The surface this binder covers, on a polymerase nucleotidyl transferase domain-containing protein from Pseudomonadota, runs from a pair of aspartates, across a β-strand, to a helix that presents an alanine, a phenylalanine and glutamates. The binder is a helical minibinder of 84 residues. Every structure and every effect on binding described here is computed, not measured.

Target: MSSDSDRPALHLPARYLAIVKDILRRYLPHAEVWAYGSRVNGDHYDASDLDLVVRQPDDLTRRQPDLDEIAAAFSDSDLPILVQIVDWARIPDAFREEIEAGYMVLQRVDSSTLSPPASSTPTSAPCRSSGR

Starting binder: SSMEMLARVFLKENLPPAYEAYLVYFEFEPSMSRGARRAVKRFMLKKFQEELSVEKVKKVIEYIRKYGKGEISDEEFVKLIDAL

Folding the sequences together gives this model.
């Protein structure tokens, strides 16, 4: 795809997405998380896995500690689907290429989260001198 | 599928033991329960994130064959795979 606007949408019921995002915020508050696989490319079933990859945007070689604990948190949740999570820093280049061919950003470390404390979301920010 | 994507990765990374395990998995996959299939996927994903142990891959192949022949139950198969 030649532009970000052409990326596939994530096929996941909103209530499942809310649970996923809550777990990600709690265990991975400073990581970027991408979804890939069947729920992104439109080739999914209701019970299909949700495939996630964790990335450290300030250093893509830095490994995420506690990956087993995060996997356990998903397994212990009320989600009726399996969530598989891998670490960008630990997978081989061929795997990264497969993910890059079709993904959706599920959680971002936004530069606006580094803005003055008056804005924890983009909607209420007063005039900002930092270039937003 | 996820396993087909992993097979492409095994070939590109030149990982013959892992690709052999995929071929054995593919042979028996139609008769495997969902739990058994998920256990093999967990192993393959985990072993990408750790260095691939040839000894552990050989055990996965052995367990898949025993399971496909009915020599071990679903529950026993999942436990054996997850213990690797």
């Amino acid at each position: 795809m030649s532009s970000d606007s052409d990326r596939p949408a994530l096929h996941l019921p909103a209530r499942y997405l809310a649970i996923v995002k809550d777990i990600l915020r709690r265990y991975l508050p400073h990581a970027e998380v991408w979804a890939y696989g069947s729920r992104v490319n439109g080739d999914h079933y209701d019970a299909s896995d949700l495939d996630l990859v964790v990335r450290q945007p300030d250093d893509l070689t830095r490994r995420q500690p506690d990956l087993d604990e995060i996997a356990a948190a998903f397994s212990d949740s009320d989600l009726p689907i399996l969530v598989q999570i891998v670490d960008w820093a630990r997978i081989p280049d061929a795997f990264r290429e497969e993910i890059e061919a079709g993904y959706m950003v599920l959680q971002r470390v936004d530069s606006s989260t580094l803005s003055p404390p008056a804005s924890s979301t983009p909607t209420s920010a007063p005039c900002r001198s930092s270039g937003r | 599928s996820s396993m087909e994507m992993l097979a492409r990765v095994f070939l590109k990374e030149n990982l013959p033991p892992a690709y052999e395990a995929y071929l054995v998995y593919f042979e028996f996959e139609p008769s495997m329960s969902r739990g058994a299939r998920r256990a093999v996927k967990r192993f393959m994903l985990k072993k990408f994130q750790e260095e691939l142990s040839v000894e552990k891959v050989k055990k996965v192949i052995e367990y898949i064959r025993k399971y496909g022949k009915g020599e071990i139950s679903d529950e026993e198969f999942v436990k054996l795979i997850d213990a690797l």

At the start, M5, L6 and V9 on the binder's first helix gather around target F95, while binder R8 and K12 form salt bridges with target E98 and E97, respectively. Binder E13 lies against target P92 and A94. On the binder's third helix, R38 meets target L82, K41 pairs with target D49 and D51, L45 and Q49 rest on the strand around target V86, and F48 contacts target P92 and F95. Each mutant is made from the best design so far and compared with it.

The first mutant combines K12L and Q49V, and predicted binding is much weaker. Leucine cannot keep binder K12's salt bridge to target E97, and valine has no amide to replace Q49's hydrogen bond to the backbone of target D87. The mutant has no reliable modelled pose, and either loss could be responsible.

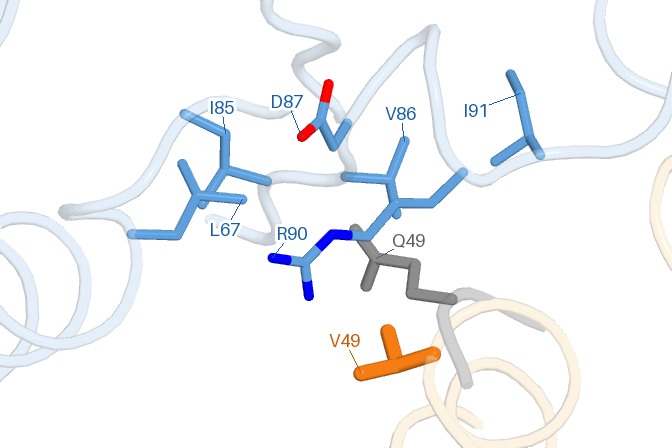
Binder swap Q49V near target V86, D87 and R90, with the old side chain in gray, the new one in orange and target residues in blue. Dashes in these pictures mark polar contacts in a single prediction; the text goes by what most predictions agree on, which may be fewer bonds.

R42L with Q49W is predicted to be highly damaging. Binder R42 only grazes target Q84, whereas Q49 fits against target V86 and R90 and bonds to the D87 backbone. A bulky indole may be unable to reproduce that fit, although the paired swaps and an uncertain pose leave the cause open.

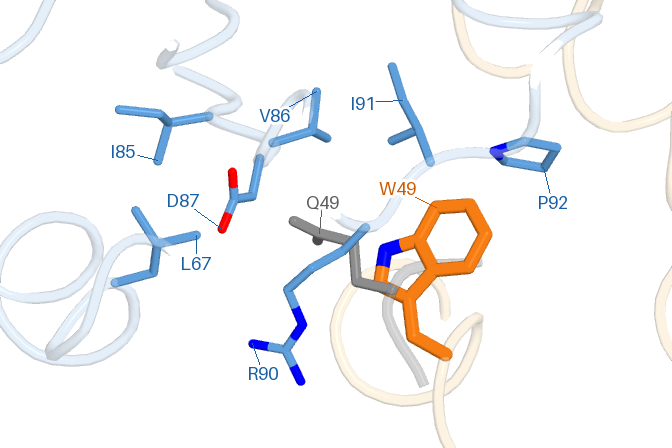
Binder swap Q49W, with target V86, D87, R90 and I91 nearby.

For L52P, the predicted effect is negative. Binder L52 sits in a loop after the third helix and has no consistent contact with the target, so lost contacts don't explain why the pose becomes uncertain. Proline restricts the backbone and removes an amide hydrogen, which might disturb the end of that helix.

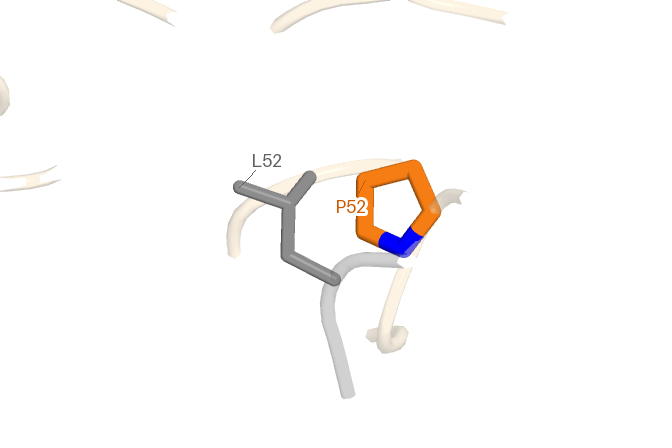
Binder swap L52P, with no target residue close enough to be drawn.

Combining L6W and R38L is predicted to diminish binding sharply, and no convincing complex emerges. Binder L6 lies against target F95, where tryptophan may be too large. Binder R38 touches target L82 near the aspartates, and leucine gives up both its reach and its positive charge. The two effects can't be separated here.

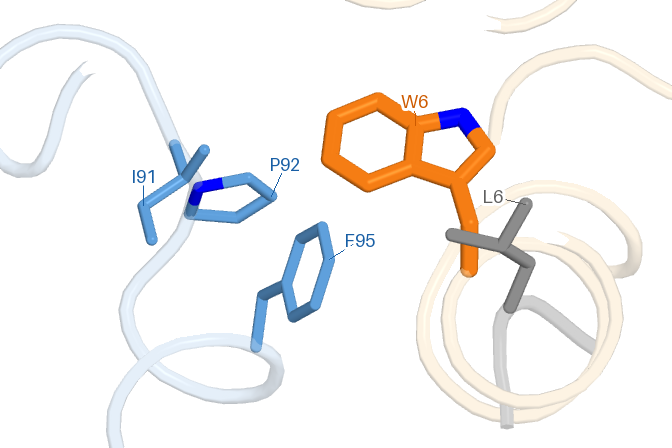
Binder swap L6W beside target I91, P92 and F95.

R8N on its own gives weaker predicted binding. The arginine reaches from the binder's first helix to form a salt bridge with target E98. Asparagine is short and neutral, so losing that charge pair is the likely explanation, though the mutant's placement is too uncertain to show its new contacts.

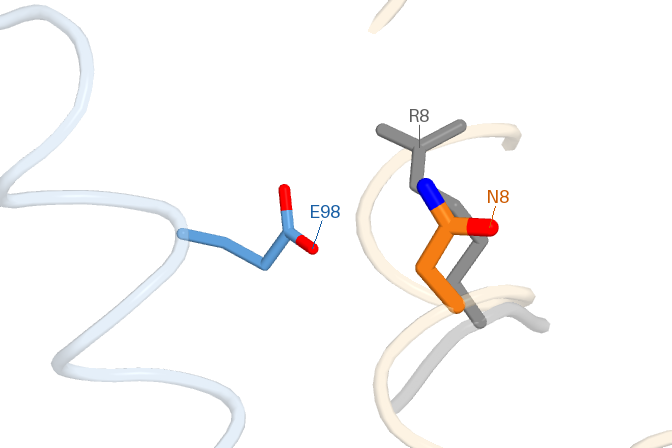
Binder swap R8N and target E98.

K47V together with F48L is predicted to boost binding greatly. On the binder's third helix, position 47 makes no lasting target contact as either lysine or valine, while L48 keeps the phenylalanine's partners, target P92 and F95. Elsewhere, binder R34 gains contact with target A47, and binder Q49 with target I91. A smaller hydrophobe at 48 may let the helix settle more closely, but this mutant alone can't divide the credit. Both swaps are carried forward in the best design so far.

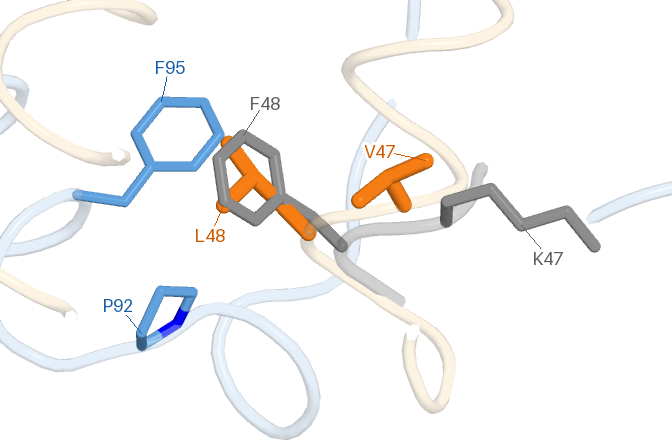
Binder swaps F48L and K47V, shown with target P92 and F95.

On that new background, V9A plus R34Q is far inferior by the score. Binder V9 nestles against target A94 and F95, and R34 contacts target Y45 and A47, hydrogen bonding to the former and to the backbone of the latter. Both swaps shorten a contacting side chain, and either could account for the lack of a dependable pose.

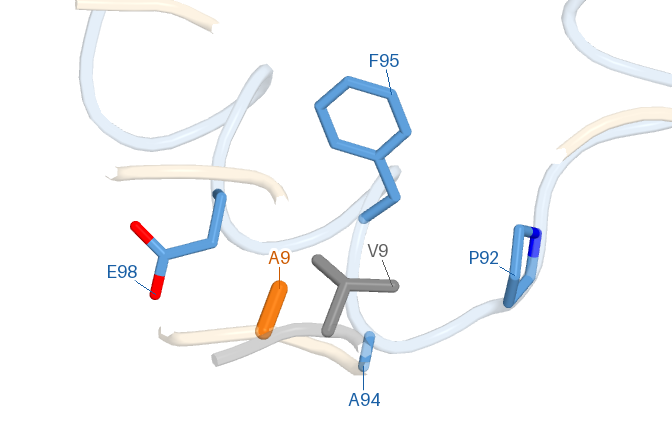
Binder swap V9A among target P92, A94, F95 and E98.

With V9M and R38I, the predicted effect is strongly negative. Methionine puts a longer chain where binder V9 meets target A94 and F95. Binder R38, in the best design so far, forms a salt bridge with target D49, bonds to the backbone of target A47 and touches target L82. Isoleucine can supply neither polar interaction. With the pose unresolved, crowding and lost polar contacts are both plausible.

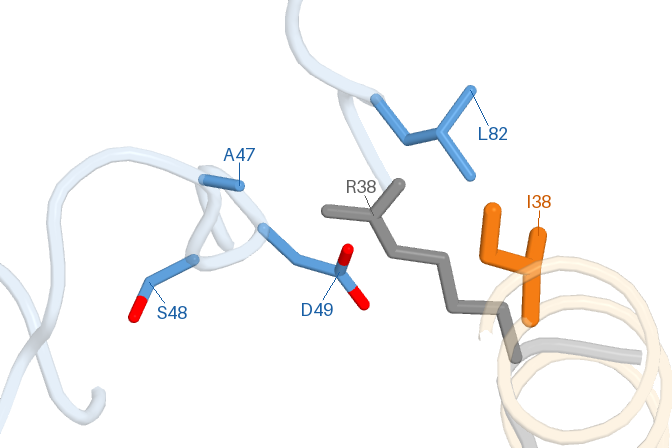
Binder swap R38I near target A47, D49 and L82, with the mutant laid onto the earlier design's pose.

Pairing L6I with L48F makes predicted binding much weaker. Both binder leucines touch target F95, and L48 also meets target P92. This mutant restores the original aromatic ring at 48 while reshaping position 6, so it alters the packing around F95 from both helices at once. It yields no trustworthy pose to show which change matters.

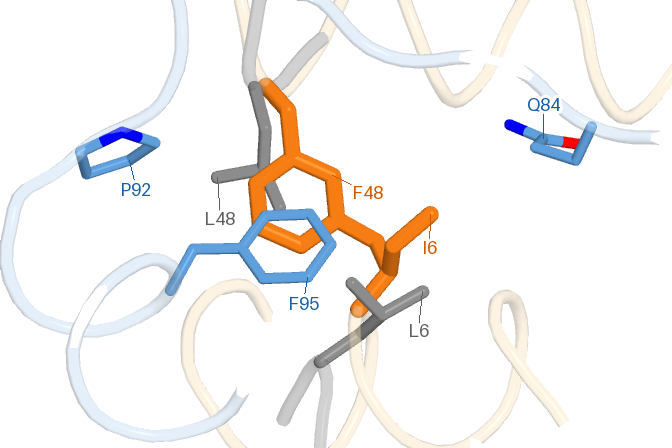
Binder swaps L48F and L6I, with target Q84, P92 and F95.

E13D with R38K is predicted to be very damaging. Binder D13 still touches target P92, but loses the glutamate's packing and backbone hydrogen bond at target A94. Binder K38 keeps the salt bridge to target D49 and the contact with L82, but not arginine's bond to the target A47 backbone. Since both charges are preserved, the result suggests that length and hydrogen-bond geometry matter at one or both positions.

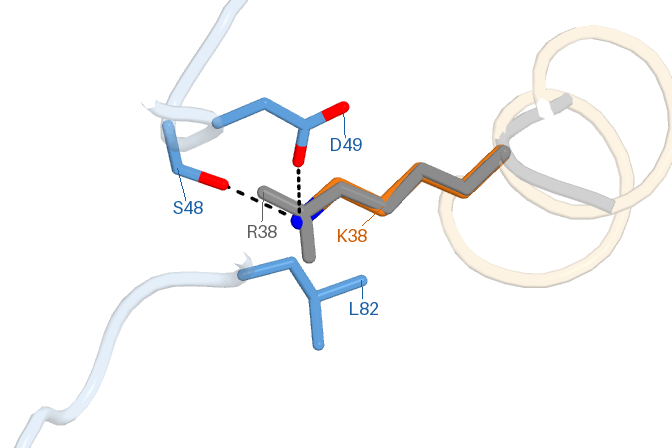
Binder swap R38K near target S48, D49 and L82, with the old binder laid onto the new pose.

Taken alone, V9A is predicted to diminish binding greatly, and the binder can no longer be placed with confidence. Alanine lacks the branched methyl groups that valine presents to target A94 and F95, probably leaving a gap in the hydrophobic packing. This swap is enough to explain the earlier result with R34Q, though it doesn't show that R34Q is harmless.

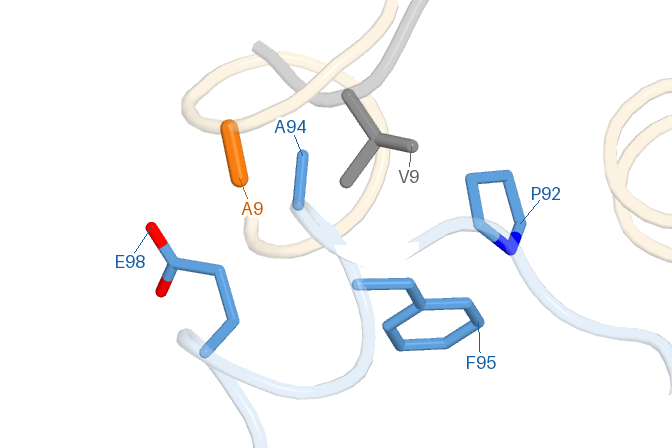
Binder swap V9A, shown against target P92, A94, F95 and E98.

Q49M has a large negative predicted effect. Binder Q49 lies against target V86, R90 and I91 and hydrogen bonds to the target D87 backbone. Methionine is similar in size but has no amide, and it gives no settled pose. That points to the hydrogen bond as important, consistent with the earlier mutants carrying valine or tryptophan here.

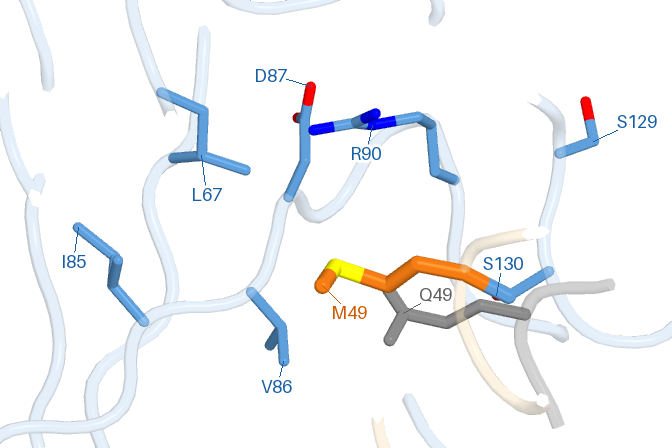
Binder swap Q49M, with target I85, V86, D87 and R90 among its neighbours.

By the score, E13Y is far inferior. Tyrosine keeps the binder's contacts with target P92 and A94, but the hydrogen bond to the A94 backbone disappears. Binder L45 also loses target F95, while binder M5 picks up target Y36. Covering the same residues with a ring apparently doesn't replace the glutamate's polar interaction.

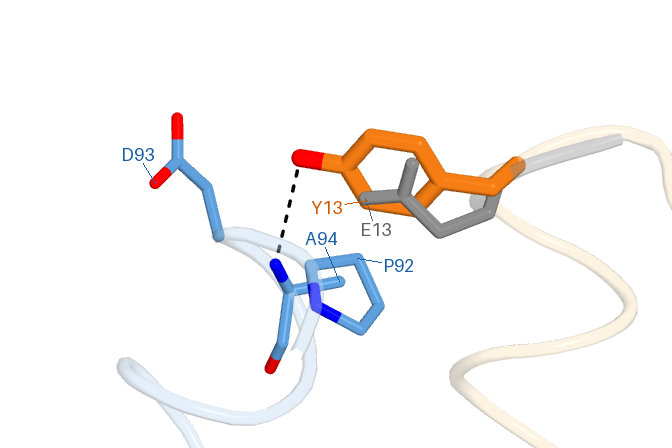
Binder swap E13Y beside target P92, D93 and A94.

Predicted binding is much weaker for E13L with L48Q, and the complex is poorly defined. The first swap removes the binder carboxylate that bonds to the target A94 backbone. The second puts a polar amide where leucine meets the nonpolar rings of target P92 and F95. Either mismatch could be costly.

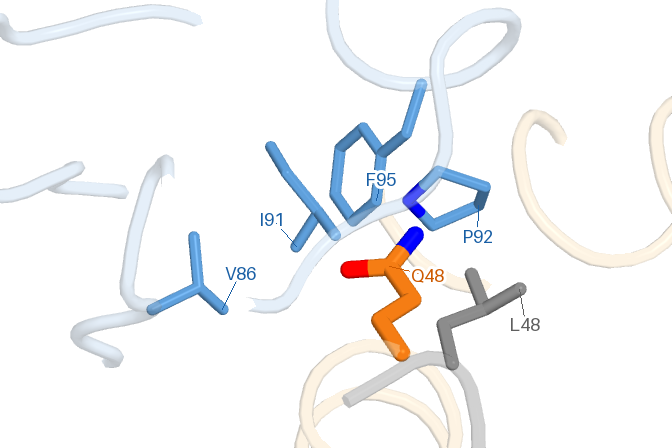
Binder swap L48Q near target V86, I91, P92 and F95, with the mutant laid onto the earlier design's pose.

The single swap E13M is predicted to be damaging. Methionine touches target P92 but neither packs against target A94 nor bonds to its backbone. Binder M5 and R8 gain packing with target Y36 and E98, respectively, and binder R34 loses target Y45. No replacement tried at 13 shows the backbone bond, which makes its loss a reasonable common explanation.

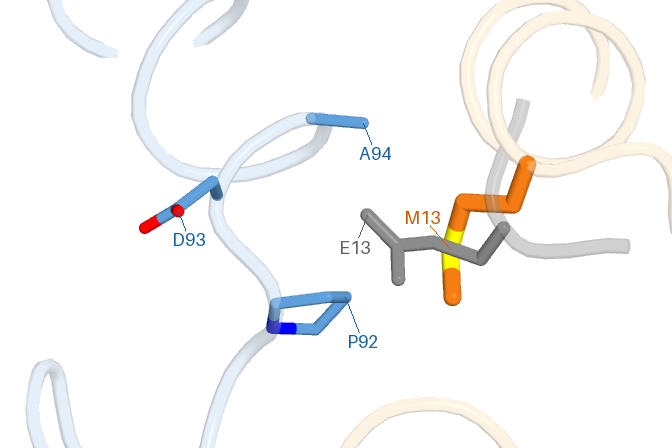
Binder swap E13M, with target P92, D93 and A94.

L6I by itself is predicted to be advantageous, and it joins K47V and F48L in the best design so far. The contacts don't readily explain the gain: isoleucine gives up leucine's steady contact with target F95, and binder R34 loses its packing against target Y45 and A47. Binder M5 does gain target Y36, but that also happens in mutants that fare worse. The earlier L6I and L48F mutant differs from this design only at 48, so its large predicted loss can now be assigned to phenylalanine there.

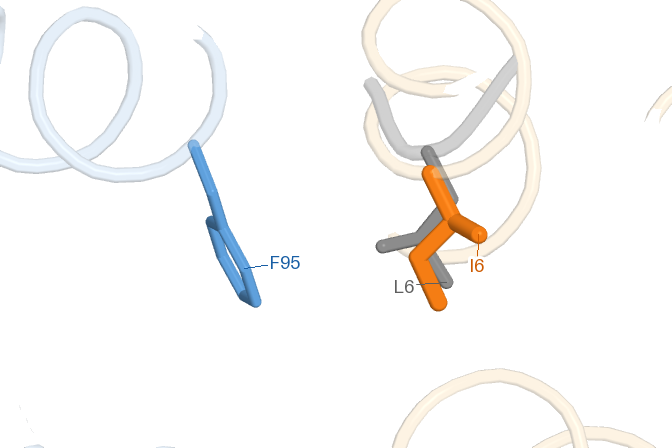
Binder swap L6I and target F95.

K69R, made on this updated design, has a negative predicted effect. Position 69 is on the binder's fourth helix, and neither side chain holds a contact with the target. Binder K41 gains target Q84, while binder R38 loses its bond to the target A47 backbone. Any influence on the interface is presumably indirect.

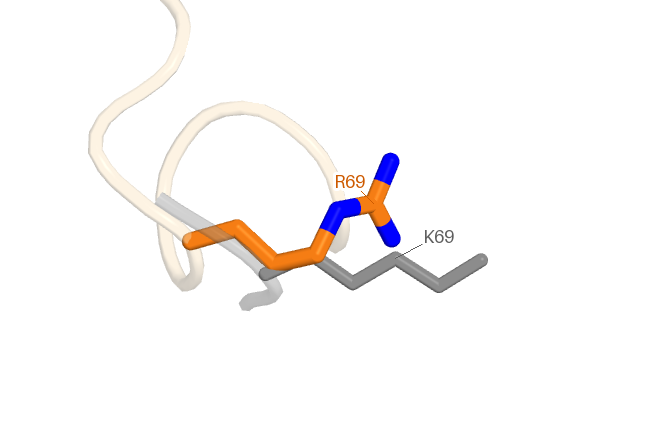
Binder swap K69R, with no target residue near enough to appear.

R34W with R38E is inferior by the score. Binder R34 now only brushes target A47, and tryptophan gains a contact with target Y45. At binder position 38, glutamate gives up arginine's interactions with target A47, D49 and L82 and puts a negative charge close to D49. Repulsion is a plausible cause, although the swaps aren't tested separately.

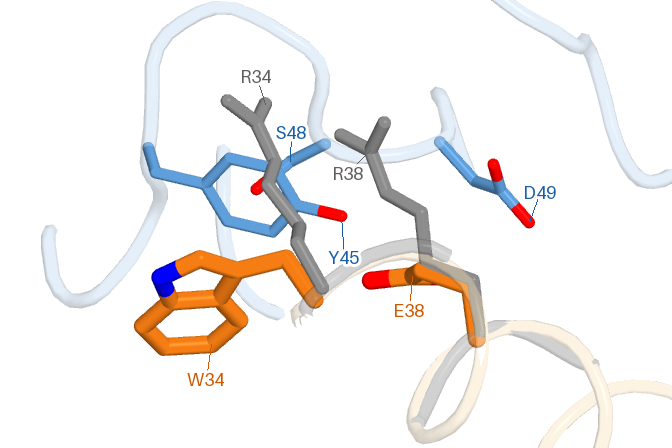
Binder swaps R38E and R34W near target Y45, S48 and D49, with the old binder laid onto the new pose.

K12H is predicted to diminish binding. Histidine keeps the contact with target A94 but loses the lysine's salt bridge, which in this design goes to target E98. Neighbouring binder E13 also loses its bond to the target A94 backbone. Being shorter and mostly uncharged at neutral pH, histidine is probably a poor partner for this acidic edge.

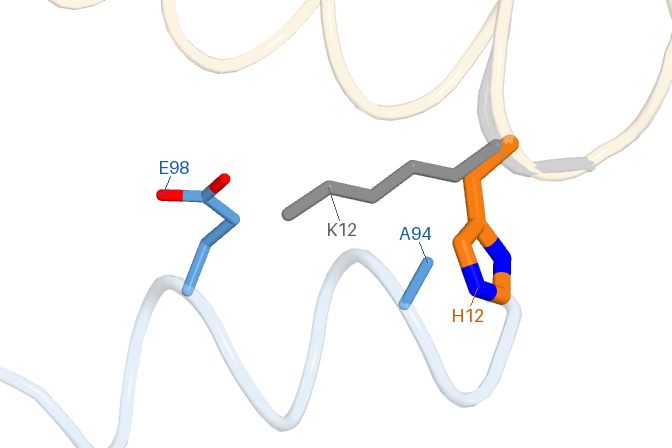
Binder swap K12H beside target A94 and E98.

The best design overall carries L6I, K47V and F48L. Its predicted binding is much stronger than that of the starting binder, and its interface is modelled with confidence.

Final binder: SSMEMIARVFLKENLPPAYEAYLVYFEFEPSMSRGARRAVKRFMLKVLQEELSVEKVKKVIEYIRKYGKGEISDEEFVKLIDAL

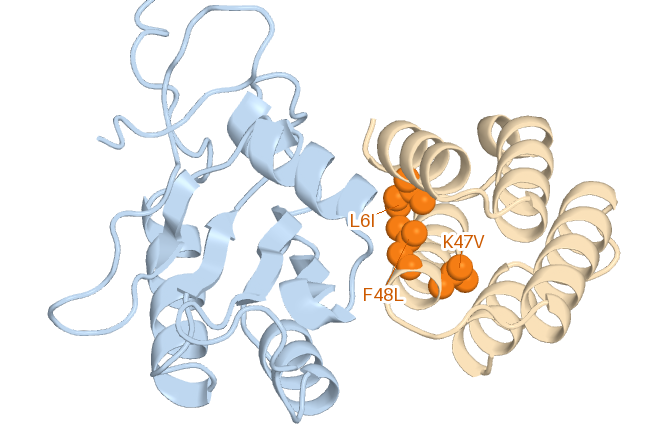
The whole final complex, with the target in pale blue, the binder in pale orange and the side chains that differ from the start as orange spheres.

For this target, the predictions favor medium-sized hydrophobic side chains around target P92, A94 and F95, supplied by binder M5, V9, L45 and L48. The clearest evidence is for leucine over phenylalanine at 48 and valine over alanine at 9. Isoleucine is preferred to leucine at binder position 6 despite having no steady target contact. M5 and L45 are never varied, and V47's own contribution is unknown.

Around that patch, they favor polar side chains that reach the target's backbone: binder E13 to target A94, binder Q49 to target D87 and, on the weaker evidence of paired swaps, binder R38 to target A47. They also favor positive charges facing the target's acids, with binder R8 and K12 at target E98 and binder R38 at target D49, alongside the untested binder K41 at target D49 and D51. The changes to avoid are trading those hydrogen bonds or salt bridges for hydrophobic bulk, shortening the side chains that make them, placing an acid beside target D49, and putting proline at binder position 52.